# Side-chain changes in a minibinder against a Frigoribacterium polyketide cyclase

Target, a Frigoribacterium polyketide cyclase / dehydrase and lipid transport protein: MPEWWAQSITVRYEQARGMPLPGQQDDGTFSVAVSRSLRGEPLELLDLGVERFAPFAGGDPEATSRTAGHPTALWRLEGDVRLELTVSPGAGGTCVVTLAQSRLRLPERVEPAREALIRAFRVMGDRQN

Starting minibinder: LSVEEVKKLSPKKRAILIAMVKGVSALNARGLGGNTLFTFEYDPELLSDDDDGDDEEFDKLSLAKIQQLAQQNPEQFKRFLKIIESL

Predicted complex (target, then binder):
């Protein structure tokens, strides 16, 4: 059972202490992100992510970029929340895949959004095993 | 300063740190780097060793990104190192 479960490191990436809430940006909205190393070529992982995250995102991306050094896909979710997939080339036939939600309006949405991103990634990673 | 600490990590731990830095760099490129709540998940079977695939030119690029994080957010970089060292 533990052998099929990916290990995770959760850290808060915070620039300031004290006043800002976790994830809170300068404009008062909140952002969360999850990254994972996955085996594959950058465009293959972009296409896999677009396919596998569609149920989570509610459909096809609003925009994609395949020609940048870091392929991306962007969805617009309910409440003007943005979901963005970024694939960063790595070493050894791997990429770092980052899924971020931004423009969250309420602090209580942050932890549920983080958990949803983690679950979405585990669906993607499980299919590659 | 902080780069010397990175060089002391085992190859596996260094690969994890590099991957986390790449994730943060992706956020920074999108303007989301500040206080974004970031979670990195790794699969131990995907970690690379410090072997033939880890050349000097790749190390320089990875170290430059690590140095950028250390300069932009020293407290977060120090927290990453502490977490990595505890693995």

Every structure here is computed rather than measured, and each outcome reflects how a model rates the predicted interface.

## Trial 1: Q72N

Q72N scores about level with the starting design, which remains the parent. Neither glutamine nor the shorter asparagine keeps a contact with the target from this spot in the binder's third helix.

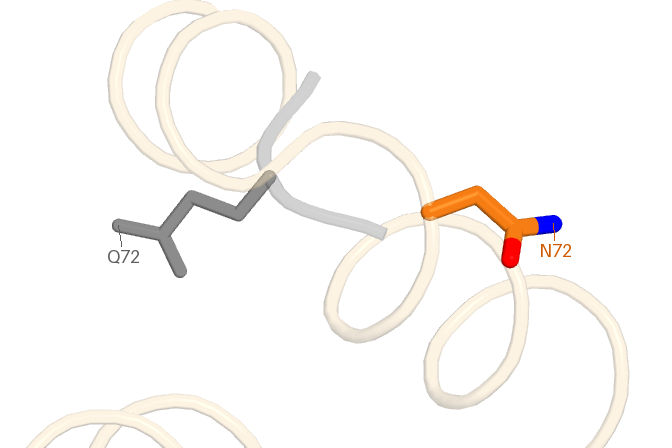
Q72N, with the old binder overlaid on the new pose and no target residue near enough to draw; close-ups show old side chains gray, new ones orange and target residues blue. Only one of the repeated predictions is pictured each time, with dashes for its possible hydrogen bonds; the discussion ignores those that don't recur across predictions.

## Trial 2: L27R and R79L

L27R with R79L ranks far lower than the parent, and the model cannot place the binder with confidence. In the parent, L27 of helix 2 rests against target A33, while binder R79 only grazes target R12. A charged arginine may fit poorly in leucine's nonpolar seat, though either change could be responsible.

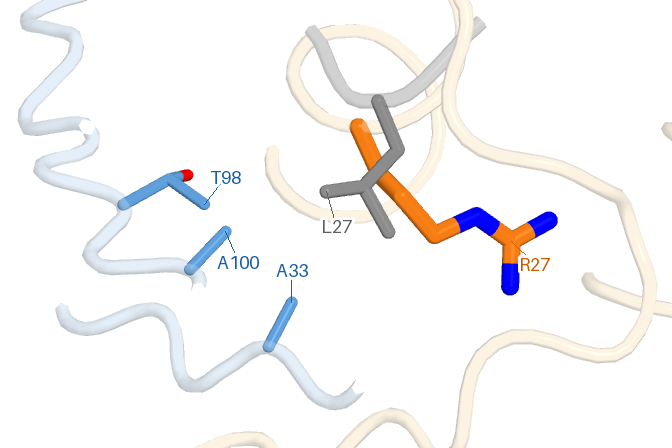
L27R with target A33, T98 and A100.

## Trial 3: A19D and L47Y

The predicted effect of A19D with L47Y is positive, and this design becomes the parent. A19, in helix 2, only brushed target S37 and V96; aspartate hydrogen-bonds to the first and lies against the second. In a binder loop, L47 had no lasting contact, whereas tyrosine also hydrogen-bonds to target S37. Polar partners for that serine plausibly help, but the gain belongs to the pair.

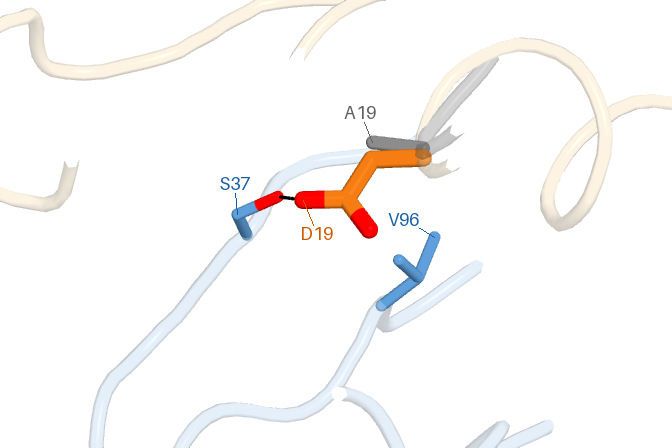
A19D beside target S37 and V96.

## Trial 4: N35F and F40I

Together, N35F and F40I are strongly disfavored by the calculation. In the binder loop, phenylalanine at 35 keeps the backbone bond to target G23 and meets Y13 and M19, but loses asparagine's hydrogen bond to the Q24 backbone.

On the binder's strand, I40 still pairs with target I9 but gives up the ring's contact with target S35. Binder Y42 also loses its backbone bond to target Q7. The new nonpolar contacts apparently cannot offset these losses.

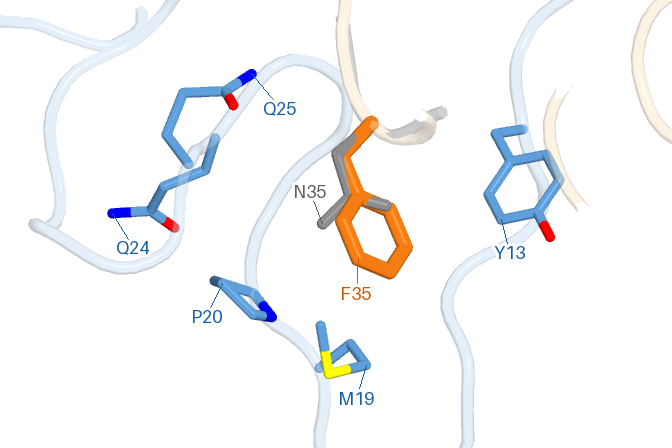
N35F among target Y13, M19, P20, Q24 and Q25.

## Trial 5: D19S

D19S leaves the ranking essentially unchanged, so the parent keeps D19. Serine makes only glancing contact with target S37 and V96. The aspartate's hydrogen bond therefore seems dispensable, hinting that Y47 mattered more in trial 3.

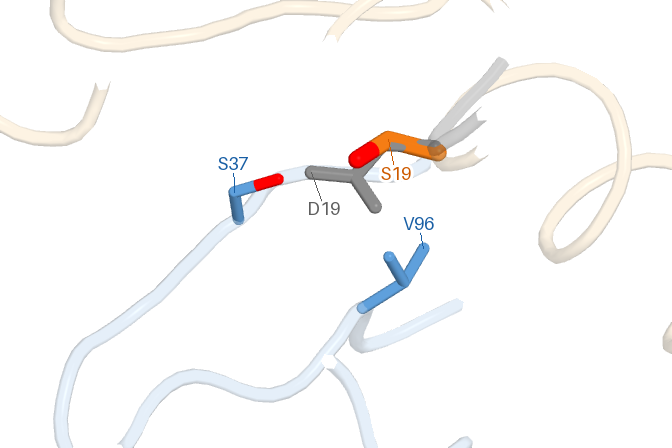
D19S near target S37 and V96.

## Trial 6: F38M

F38M scores on a par with the parent and is not kept. The ring on the binder's strand lay against target A33 and S35, while methionine just skims these and V11. A flexible hydrophobic side chain appears adequate here.

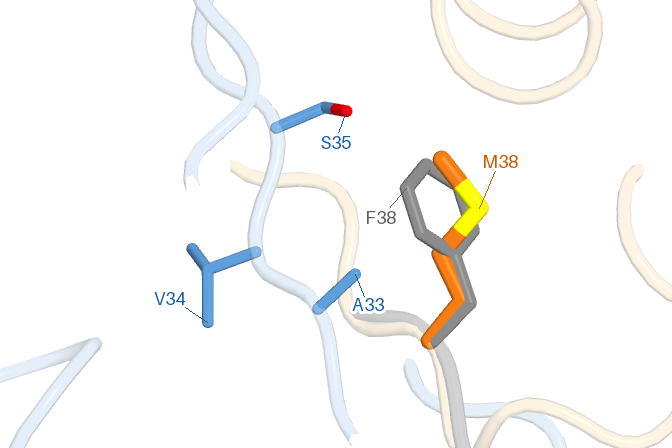
F38M alongside target A33, V34 and S35.

## Trial 7: G31Y and F40L

With G31Y and F40L, the design scores far below the parent and has no reliable predicted pose. Binder G31 sat in a loop, just within reach of target Q25, and F40 paired with target I9 while covering S35. Tyrosine may strain a turn suited to glycine, or leucine may replace the ring poorly. Both substitutions at 40 accompany large drops, but neither is tested alone.

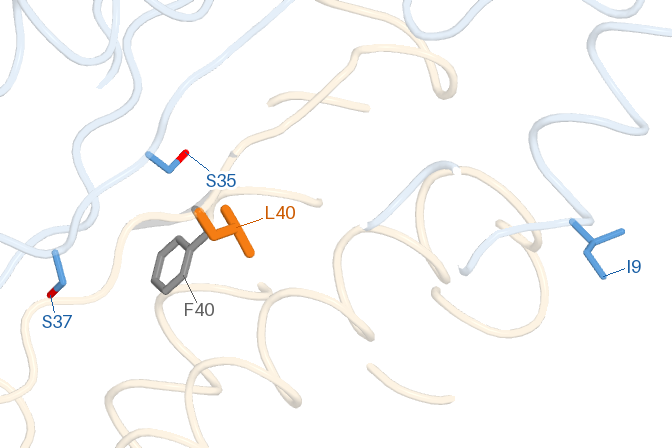
F40L with target I9, S35 and S37.

## Trial 8: E41Q and D43M

The calculation is indifferent to E41Q with D43M, and the parent stands. On the binder's strand, glutamine preserves the backbone pairing with target S35. It trades glutamate's hydrogen bond to target S8 for one to R36, and touches V34 and I118. Binder residue 43 stays marginal, brushing target W5 before and S37 after. In this pairing, a negative charge at 41 seems optional.

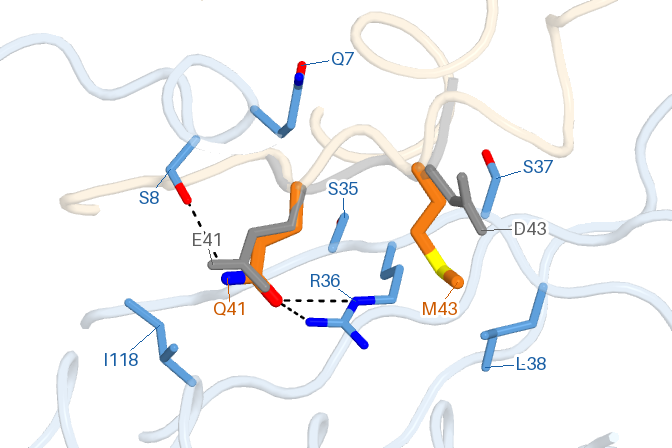
E41Q and D43M with target Q7, S8, S35, R36, S37, L38 and I118.

## Trial 9: T36E and Y42H

T36E plus Y42H has a large negative predicted effect. Binder T36, just before the strand, hydrogen-bonded to target S31 and nestled against S31, V32 and A33; glutamate only leans on S31. At the strand's far end, Y42 paired with target Q7 and touched I9, but histidine scarcely reaches Q7.

Binder T39 and E41 also lose hydrogen bonds to target T10, R114 and S8. Disturbing both ends may loosen the whole strand.

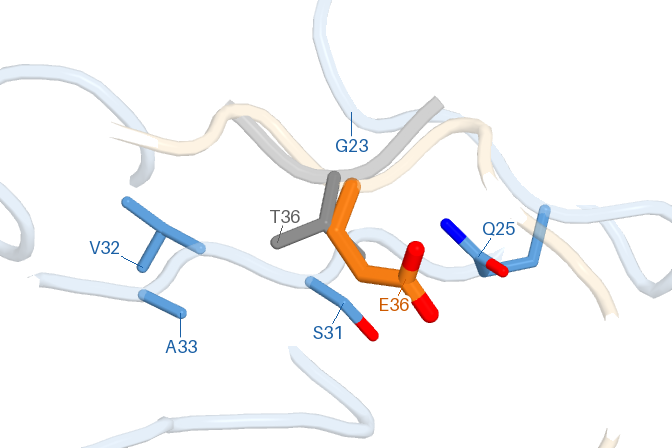
T36E near target G23, Q25, S31, V32 and A33.

## Trial 10: A29R

A29R ranks higher and gives the new parent. Alanine in helix 2 had no persistent target contact, whereas arginine reaches target H70, lying against it and forming a hydrogen bond. Binder N35 also gains a bond to the backbone of target L21. The long, polar side chain probably helps by extending the interface.

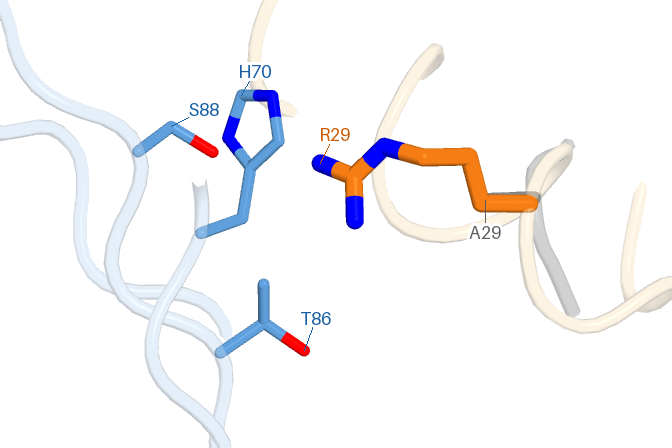
A29R with target H70, T86 and S88.

## Trial 11: N35W and T39Y

The combination of N35W and T39Y ranks much lower than the parent. Binder N35 bonded to the backbone of target L21, G23 and Q24; tryptophan replaces all this with a contact to P20. On the strand, Y39 retains the pairing with target A33 and S35 and touches S8 and V34, but lacks threonine's hydrogen bonds to T10 and R114. Both sites seem to suit small polar residues, though their effects cannot be separated.

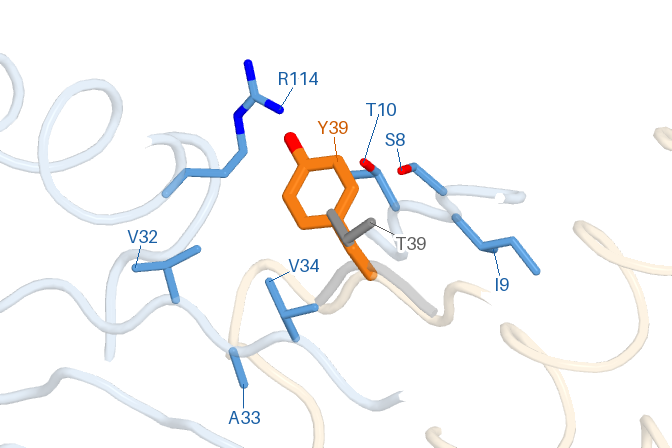
T39Y amid target S8, I9, T10, V32, A33, V34 and R114.

## Trial 12: R30M

R30M is favored by the calculation and is carried forward in the parent. Arginine in helix 2 formed a salt bridge with target E84. Methionine gives that up but spreads across target E84, T86 and A100, and binder E41 gains a backbone bond to target S37. Binder R29 loses its hydrogen bond to target H70, though it stays in contact and bonds to S88.

Exposed salt bridges compete with water, so covering this patch with a hydrophobic side chain may be worth more.

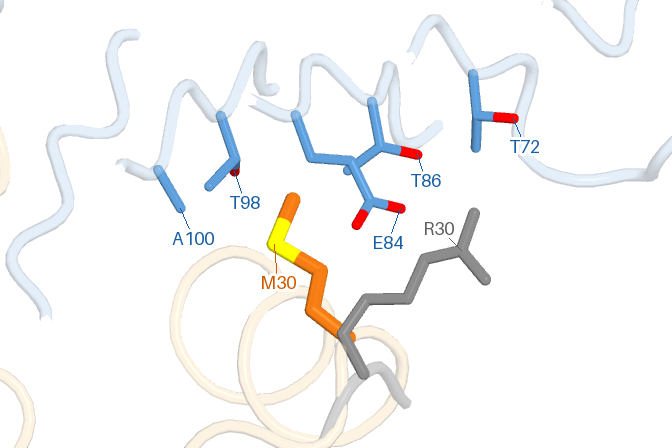
R30M with target T72, E84, T86, T98 and A100.

## Trial 13: E41D

E41D scores below the parent. By now, the binder's glutamate hydrogen-bonds to target S8, touches R36 and I118, forms a salt bridge with R122 and pairs with S35 and S37. Aspartate retains only the S35 pairing and the R36 contact, now a salt bridge. Binder F40 also loses its backbone bond to target I9. Since the equally long glutamine was tolerated in trial 8, reach probably matters more than charge.

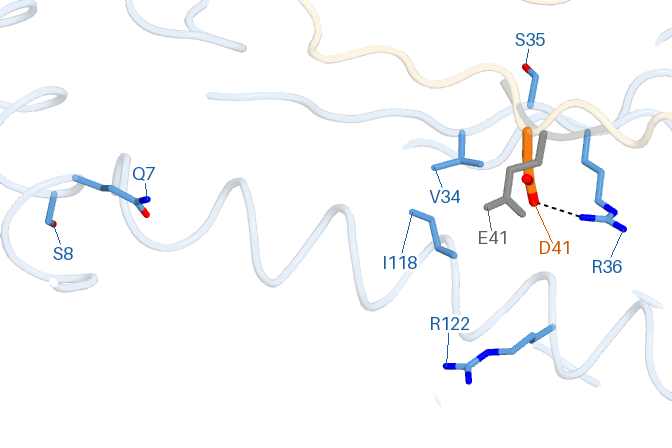
E41D with target Q7, S8, V34, S35, R36, I118 and R122.

## Trial 14: K22R

For K22R, the predicted effect is negative. Like lysine, arginine in helix 2 hydrogen-bonds to the backbone of target P89 and touches V96, and it adds G90. Elsewhere, binder D59 and L63 lose contact with the target's I9–V11 stretch, while binder F38, Q76 and F80 gain contacts at V11 or Y13. The binder may have shifted, but the local contacts do not explain the drop.

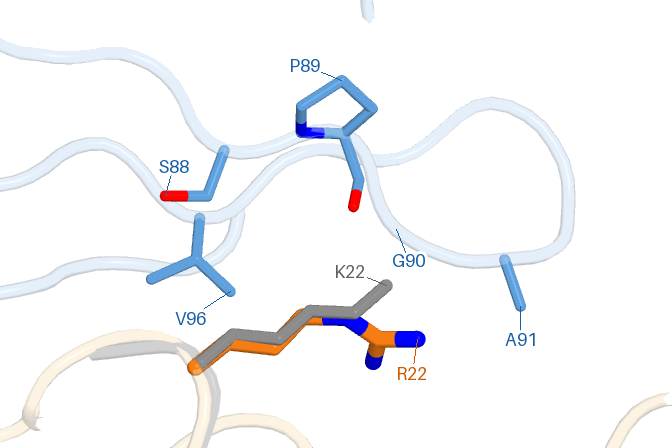
K22R beside target S88, P89, G90, A91 and V96.

## Trial 15: R29H and L63Y

Pairing R29H with L63Y puts the design far below the parent. The shorter histidine hardly reaches target H70 and lacks arginine's bond to S88. In helix 3, L63 sat against target I9 and V11, whereas tyrosine holds no stable contact, perhaps because it is too bulky. Either loss could contribute.

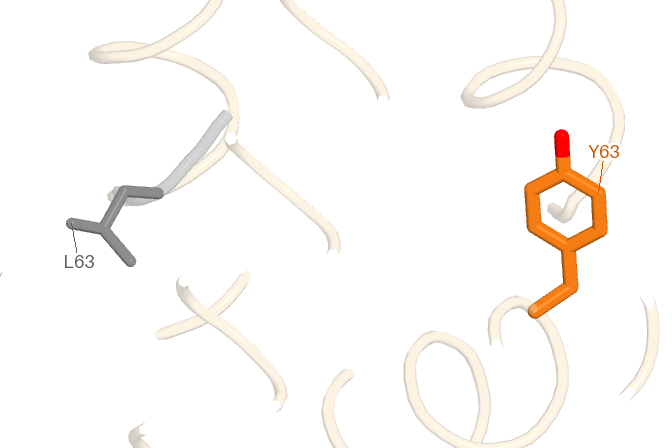
L63Y, with the old binder overlaid on the new pose and no target residue close enough to draw.

## Trial 16: D54N and K60N

D54N with K60N is disfavored by the calculation. Binder D54, in a loop, hydrogen-bonded to target Q7, and asparagine loses that contact. K60 in helix 3 lay against target I9, probably through its long carbon chain, while asparagine only skims I9 and T10. Both changes thin the contacts along this edge of the interface.

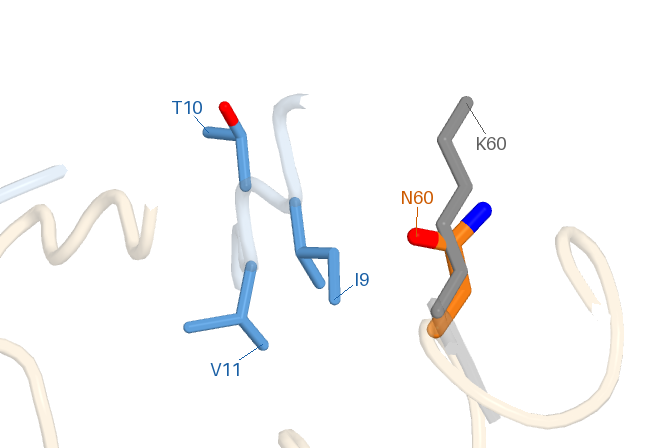
K60N near target I9, T10 and V11.

## The final design

The best design comes from trial 12 and carries A19D, L47Y, A29R and R30M. It ranks far higher than the start, with a confidently predicted interface.

Final sequence: LSVEEVKKLSPKKRAILIDMVKGVSALNRMGLGGNTLFTFEYDPELYSDDDDGDDEEFDKLSLAKIQQLAQQNPEQFKRFLKIIESL

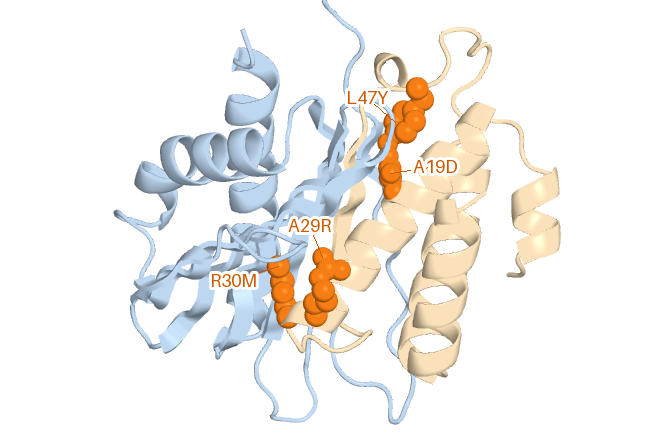
The final complex, with the target pale blue, the binder pale orange and the changed side chains as orange spheres.

## What the predictions favor against this target

The modelled interface centers on binder residues 37–42, a strand paired with target S31–S37 on one side and Q7–I9 on the other. The predictions favor a long polar side chain at 41, while 38 accepts phenylalanine or methionine. They also support keeping small polar residues at 35, 36 and 39 and aromatics at 40 and 42, although that evidence comes from paired changes.

On helix 2, the clearest preferences are arginine at 29, reaching target H70 and S88, methionine at 30, covering target T86 and A100, and lysine at 22. Tyrosine at 47 with aspartate or serine at 19 suits the area around target S37. Less certainly, binder L27, D54, K60 and L63 are worth retaining.

The calculation argues against shortening residue 41 or placing arginine at 22. Bulky rings at 31, 35, 39 and 63 appear only in strongly disfavored pairs, so they are best avoided, especially where they would displace hydrogen bonds to the target.